# Substitutions in a nanobody designed against the UPF0178 protein C6I21_11755

The target is the UPF0178 protein C6I21_11755 of Alkalicoccus urumqiensis.

Target sequence: MSRRSMKKILLDADASPVTKLVLSHCEAMSIPLTVVHSRDHVPRDGWPDWVDVHIVEAGPDAADFQLLAECRRGDLVITGDIGLAALCIGRGAEVLQFKGDRIRPEELDMLLALRYETQKARRRGKYGRGPSARSRDDDDRFARMLQTLTEAWSKGDGDV

Starting nanobody, numbered sequentially along the chain: QVQLQESGGGSVQAGGSLTLSCAASGYTFSSYAMGWFRQAPGKENEGVAAISKSGGSTTYADSVKGRFTISRDNAKDTVYLRMNSLKPEDTAIYYCASIRYDISTGELTIYWGQGTQVTVSS

Folding the sequences together gives this model.
Amino acid sequence: MSRRSMKKILLDADASPVTKLVLSHCEAMSIPLTVVHSRDHVPRDGWPDWVDVHIVEAGPDAADFQLLAECRRGDLVITGDIGLAALCIGRGAEVLQFKGDRIRPEELDMLLALRYETQKARRRGKYGRGPSARSRDDDDRFARMLQTLTEAWSKGDGDV
Amino acid sequence: QVQLQESGGGSVQAGGSLTLSCAASGYTFSSYAMGWFRQAPGKENEGVAAISKSGGSTTYADSVKGRFTISRDNAKDTVYLRMNSLKPEDTAIYYCASIRYDISTGELTIYWGQGTQVTVSS
């Protein structure tokens, strides 16, 4: 048995709106959870002892690099960053966005092109439109997709 | 060398319809995702619609959902944008884009057309 014998969930926990949903799901399903966040976002009550926590220096790139370093084939990564998503998919991971959208590899080029134009405007000191407000439907979509992507993990082959 | 030629632009009254076409040549069209972007005077370039290389996935800006439809014909190397229920806010230069992300190298390549003007009068 290799040291990486189980699939795990990796959560980009900086300003995550789904942290409680993910914790509850991983606890209920006995799924290993790795979280990455900056020093500025340590929860008041800390993390449960069973969670593998990586605290990084402030700044957006440090969390992304740490999360990518922990990412393995077959893992599920939860992030709102399409750039990080593309790198994780390149390592063979699945990616689930905070609004419950699974990112498929064939969608990356169109999603990255849209993001690239927004980041060009930001580098020139202009800002693109921010994301829409999160709704209860987003939580329901997220929870359903999280269940769908991980339900076969207890069966060992992902046939369901 | 990649060439993208947009057509179908023009002037129309609010509530009207237009269909934009973009003919591609000089490369393997079916290996690229395609997108439509627009730029109104004094505004940033914004994504309008995009379609995966197979045509199996599409995405739309919220401002055009339900009114615009992107489609592609890989046998004719052409992507389309059908625009219904046009509003004055849709006035812009519309650009076709050919997009490829190489997952193994992490490189994103975007080729742009010359643009076609769409003007919607109230």

All structures and binding outcomes described here are computational predictions, not measurements.

## Trial 1: I103Q

The I103Q substitution places a polar amide in the nanobody's CDR3, where Ile103 packs against the target's helical residues Ile89 and Gly90. Predicted affinity is essentially unchanged, and the starting design remains the running best. Gln103 only grazes Ile89, Pro105 and Leu108 of the target, which suggests that the isoleucine's packing contributes little.

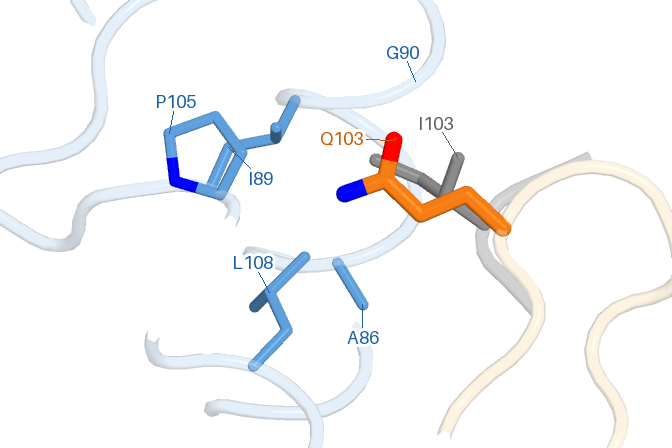
The I103Q substitution near target Ile89, Gly90, Pro105 and Leu108, with the old side chain in gray, the new one in orange and target residues in blue. These views use one predicted model apiece and draw its polar contacts as dashes; the discussion ignores those that don't recur across predictions.

## Trial 2: R100M/L108V

Both substitutions lie in CDR3, where Arg100 brushes the target's Asp109 and the nanobody's Leu108 rests on target Leu112. Together they give a much lower predicted affinity, and neither is kept. The variant has no reliable bound pose from which to read contacts. Removing a positive charge near the aspartate or shortening a hydrophobic contact could each be responsible, and this trial cannot separate them.

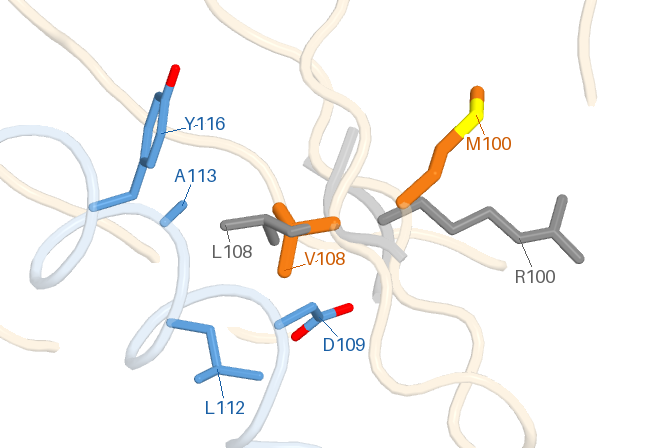
The R100M/L108V substitutions with target Asp109, Leu112, Ala113 and Tyr116.

## Trial 3: T59Y

In CDR2, Thr59 lies against the target's Met110 and Leu114, about a turn apart on a helix. With tyrosine in its place, predicted affinity is higher, and T59Y enters the running best. Tyr59 packs on Leu114, although the Met110 contact is absent from this model. The gain may come from the broad aromatic ring covering the leucine more effectively than a short threonine can.

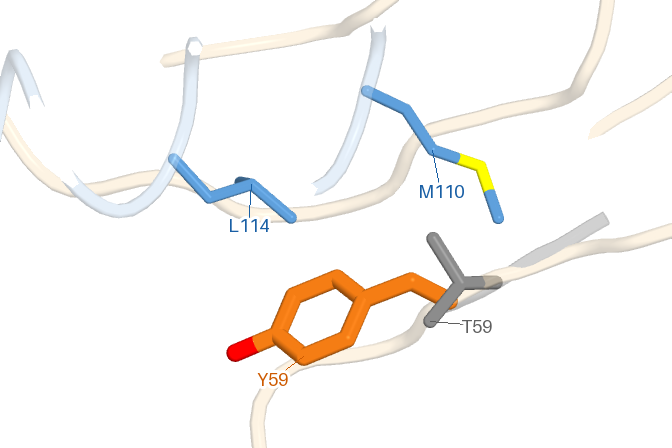
The T59Y substitution beside target Met110 and Leu114.

## Trial 4: R100K

The R100K substitution keeps the positive charge of CDR3 residue Arg100, which makes only glancing contact with target Asp109. Predicted affinity stays about level, so arginine is retained. Lys100 meets the aspartate just as lightly, and a new hydrogen bond between the nanobody's Ser54 and target Glu106 brings no evident benefit. The guanidinium group appears dispensable, though whether the charge matters remains open.

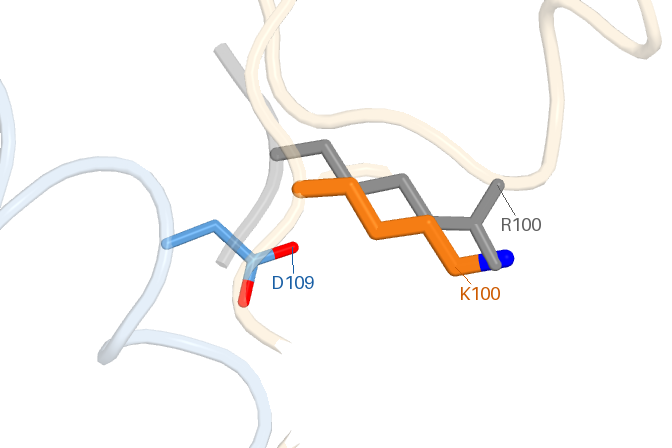
The R100K substitution near target Asp109.

## Trial 5: A50V/S52W

This trial enlarges two small CDR2 residues: Ala50, which packs on target Met110, and Ser52, which lightly touches Glu106 and Met110. The predicted affinity of the pair is far lower, and both substitutions are discarded. No dependable complex is modelled. Crowding around the methionine is a plausible cause, but it cannot be assigned to either the valine or the tryptophan.

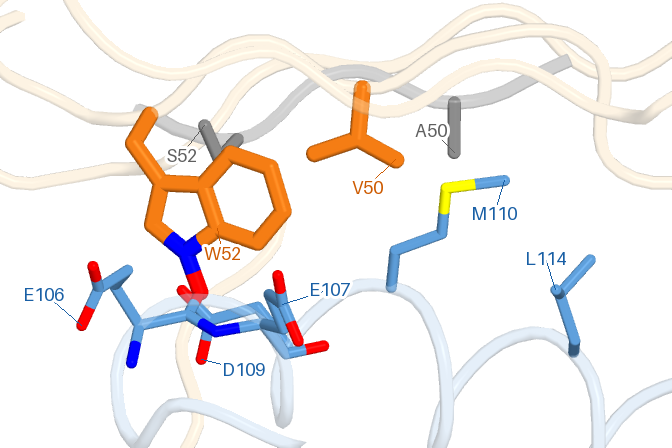
The A50V/S52W substitutions with target Glu106, Glu107, Asp109, Met110 and Leu114.

## Trial 6: I99F

Ile99 of CDR3 sits against Asp109 and Ala113 on the target helix. Exchanging it for phenylalanine lowers predicted affinity, and the running best keeps its isoleucine. Phe99 reaches the same target residues, but the nanobody's Ile110 loses its packing on Ala113. The rigid ring may take up room that its neighbour needs, costing a contact without adding one.

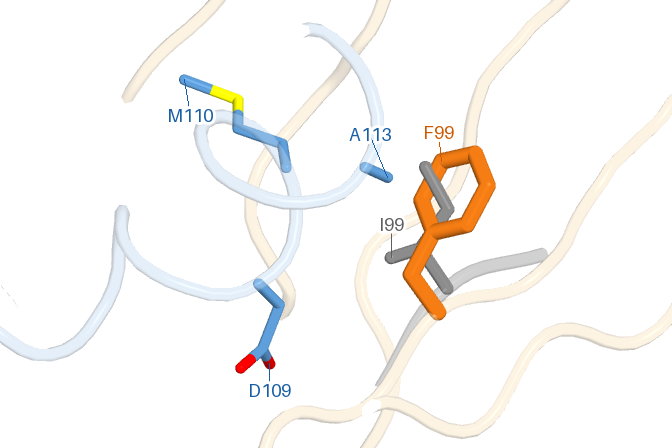
The I99F substitution with target Asp109, Met110 and Ala113.

## Trial 7: A50Y

Here the methyl group of Ala50, which meets target Met110 from CDR2, gives way to a phenol ring. Predicted affinity is much lower, and A50Y is set aside. The variant cannot be placed on the target with confidence. As with the earlier pair containing A50V, the result is consistent with the methionine lying too close to allow a larger side chain at this position.

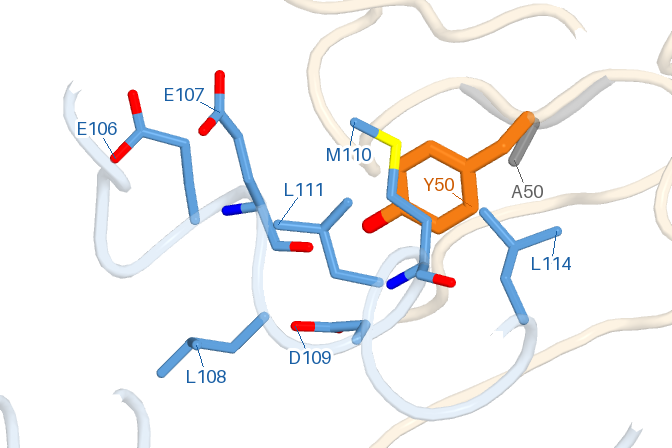
The A50Y variant laid onto the earlier design's pose, with target Met110 and nearby residues including Glu107, Leu111 and Leu114.

## Trial 8: S52L

The S52L substitution removes the hydroxyl of a CDR2 serine that just reaches target Glu106 and Met110. The result is a far lower predicted affinity, so Ser52 stays. With no trustworthy pose, the reason must be inferred: a bulky, wholly nonpolar side chain may fit badly where the methionine borders the target's acidic Glu106 and Glu107. The same could apply to the tryptophan tried earlier.

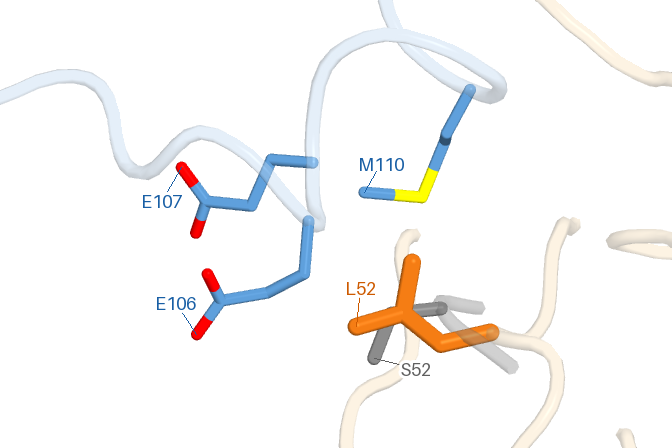
The S52L substitution beside target Glu106, Glu107 and Met110.

## Trial 9: Y101R

Tyr101 extends from CDR3 to pack against the target's Ala86, Leu108, Asp109 and Leu112. When arginine replaces it, predicted affinity is much lower, and the substitution is rejected. No convincing bound arrangement emerges. Although arginine could in principle pair with Asp109, the rest of this site is nonpolar, and a flexible, charged side chain probably cannot fill it as the ring does.

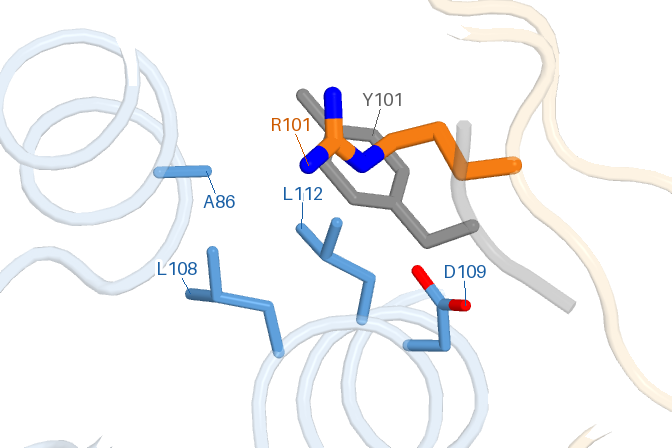
The Y101R substitution among target Ala86, Leu108, Asp109 and Leu112.

## Trial 10: A33L

In CDR1, Ala33 lies directly against target Asp109, and A33L lengthens this side chain. Predicted affinity falls far below that of the running best, which keeps the alanine. The modelled binding mode is too uncertain to interpret. Leucine may hold the target helix away from the nanobody, or press a nonpolar group against a carboxylate that needs water or polar partners.

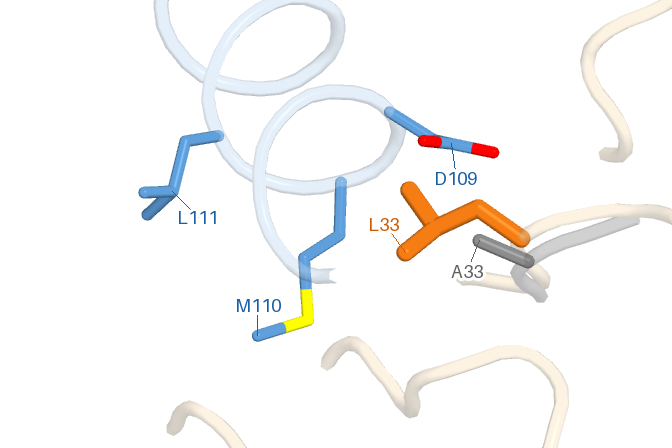
The A33L variant laid onto the earlier design's pose, with target Asp109, Met110 and Leu111.

## Trial 11: Y101I

The Y101I substitution puts a branched aliphatic residue where the CDR3 tyrosine meets target Ala86, Leu108, Asp109 and Leu112. It gives a much lower predicted affinity and is not carried forward. The complex again lacks a reliable pose. Since isoleucine is uncharged, arginine's charge cannot be the whole explanation at this position; both variants may miss the reach and flat surface of tyrosine.

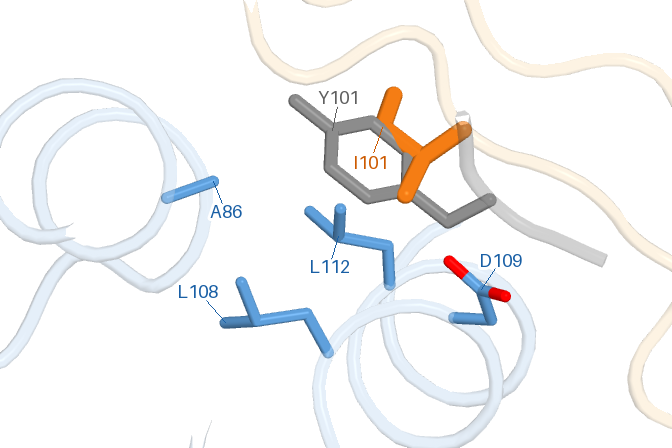
The Y101I substitution with target Ala86, Leu108, Asp109 and Leu112.

## Trial 12: I51E/S52E

Two glutamates enter CDR2, replacing Ile51, which skims target Met110, and Ser52, which skims Glu106 and Met110. Predicted affinity is about the same, and the running best is left as it stands.

Glu51 remains in marginal contact with Met110. Glu52 forms a salt bridge with Arg104 in a target loop, but it also packs against the like-charged Glu106 and Glu107. Elsewhere, the nanobody's Lys53 gains a salt bridge to target Asp109. Attraction and repulsion may roughly cancel. The tolerance of glutamate also suggests that size alone does not explain the result with leucine at position 52.

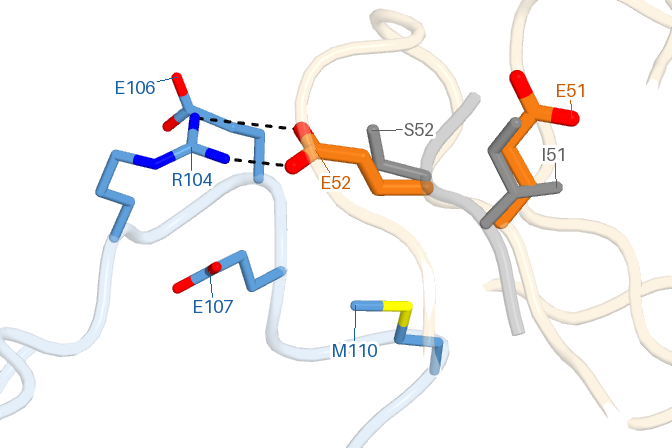
The I51E/S52E substitutions with target Arg104, Glu106, Glu107 and Met110.

## Trial 13: Y101L

Leucine now takes the place of Tyr101, the CDR3 residue that contacts target Ala86, Leu108, Asp109 and Leu112. Predicted affinity is far lower, and tyrosine is retained. No pose is established with confidence. Taken with arginine and isoleucine, this implies that neither length nor hydrophobicity is sufficient. The ring, its hydroxyl or both probably matter, but no other aromatic residue is tested to distinguish them.

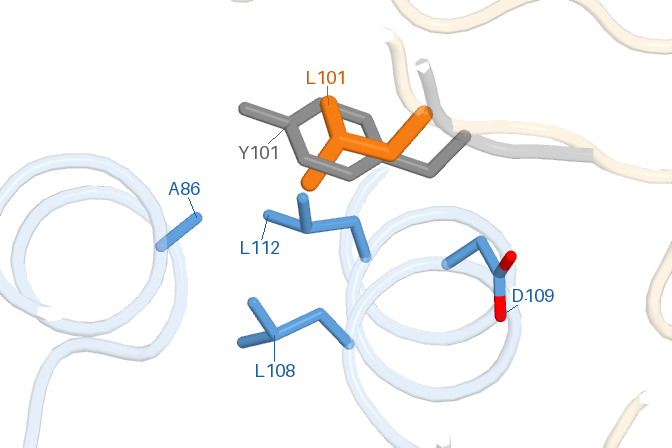
The Y101L substitution among target Ala86, Leu108, Asp109 and Leu112.

## Trial 14: S52T

The S52T substitution adds a methyl group to the CDR2 serine, whose contact with target Glu106 and Met110 is slight. This variant has a higher predicted affinity and becomes the running best, retaining T59Y. Thr52 packs against Glu107 and Met110. It seems to fill a small gap while keeping a hydroxyl suited to the acidic surroundings, avoiding both the nonpolar bulk of leucine and the charge of glutamate.

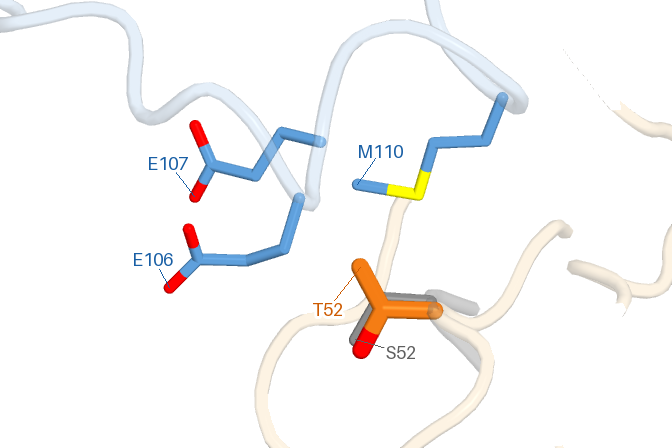
The S52T substitution beside target Glu106, Glu107 and Met110.

## Trial 15: K53R/I99L

Lys53 in CDR2 has no persistent target contact in the running best, while Ile99 in CDR3 packs on target Asp109 and Ala113. With K53R/I99L, predicted affinity is higher, and both substitutions are carried forward.

Arg53 forms a salt bridge with Asp109, and Leu99 adds Met110 to the contacts made by isoleucine. The nanobody's Leu108 also gains packing on target Ala113, while Tyr101 loses its packing on Asp109. Arginine may hold the aspartate more steadily than lysine, and leucine may follow the helix surface without the bulk of phenylalanine. Neither is tested alone, so the gain belongs to the pair.

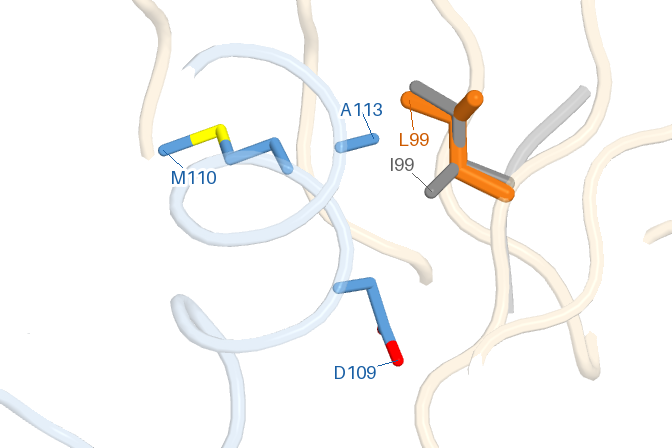
The I99L substitution with target Asp109, Met110 and Ala113.

## The design carrying S52T/K53R/T59Y/I99L

The best design overall combines S52T/K53R/T59Y/I99L. Its predicted affinity is much higher than that of the starting nanobody, although its interface is modelled with only moderate confidence.

Final sequence: QVQLQESGGGSVQAGGSLTLSCAASGYTFSSYAMGWFRQAPGKENEGVAAITRSGGSTYYADSVKGRFTISRDNAKDTVYLRMNSLKPEDTAIYYCASLRYDISTGELTIYWGQGTQVTVSS

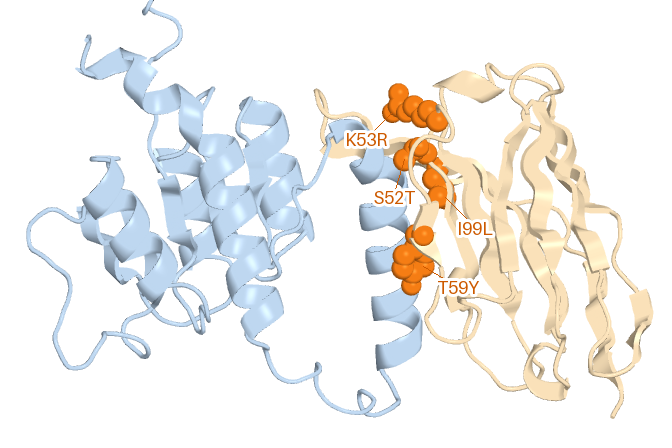
The whole final complex, with the target in pale blue, the nanobody in pale orange and the side chains that differ from the start as orange spheres.

## What this target wants from a binder

The predictions favor close packing along the target helix that runs through Glu106 to Ala121. Around target Met110, they favor a small Ala50, a compact, polar Thr52 and an aromatic Tyr59, which covers both Met110 and Leu114 in the final model. Leu99 supplies aliphatic packing on Met110 and Ala113, while Ala33 stays small against Asp109.

Tyr101 appears to be a central anchor, packing on target Ala86, Leu108 and Leu112 and making a backbone hydrogen bond to Asp109. The nanobody's Leu108 and Ile110 extend the nonpolar contact around target Ala113. The target's acidic residues take polar partners: Arg53 pairs with Asp109, and Ser57 hydrogen-bonds to Glu107. Framework residues Phe37, Asn45 and Trp112 meet target Glu117, though their importance is untested.

Nanobody positions 100 and 103 tolerate lysine and glutamine respectively, without predicted gain, as do positions 51 and 52 with paired glutamates. The predictions argue against large side chains at 33 and 50, bulky nonpolar ones at 52, phenylalanine at 99, the R100M/L108V combination, and giving up Tyr101 for an aliphatic or basic residue.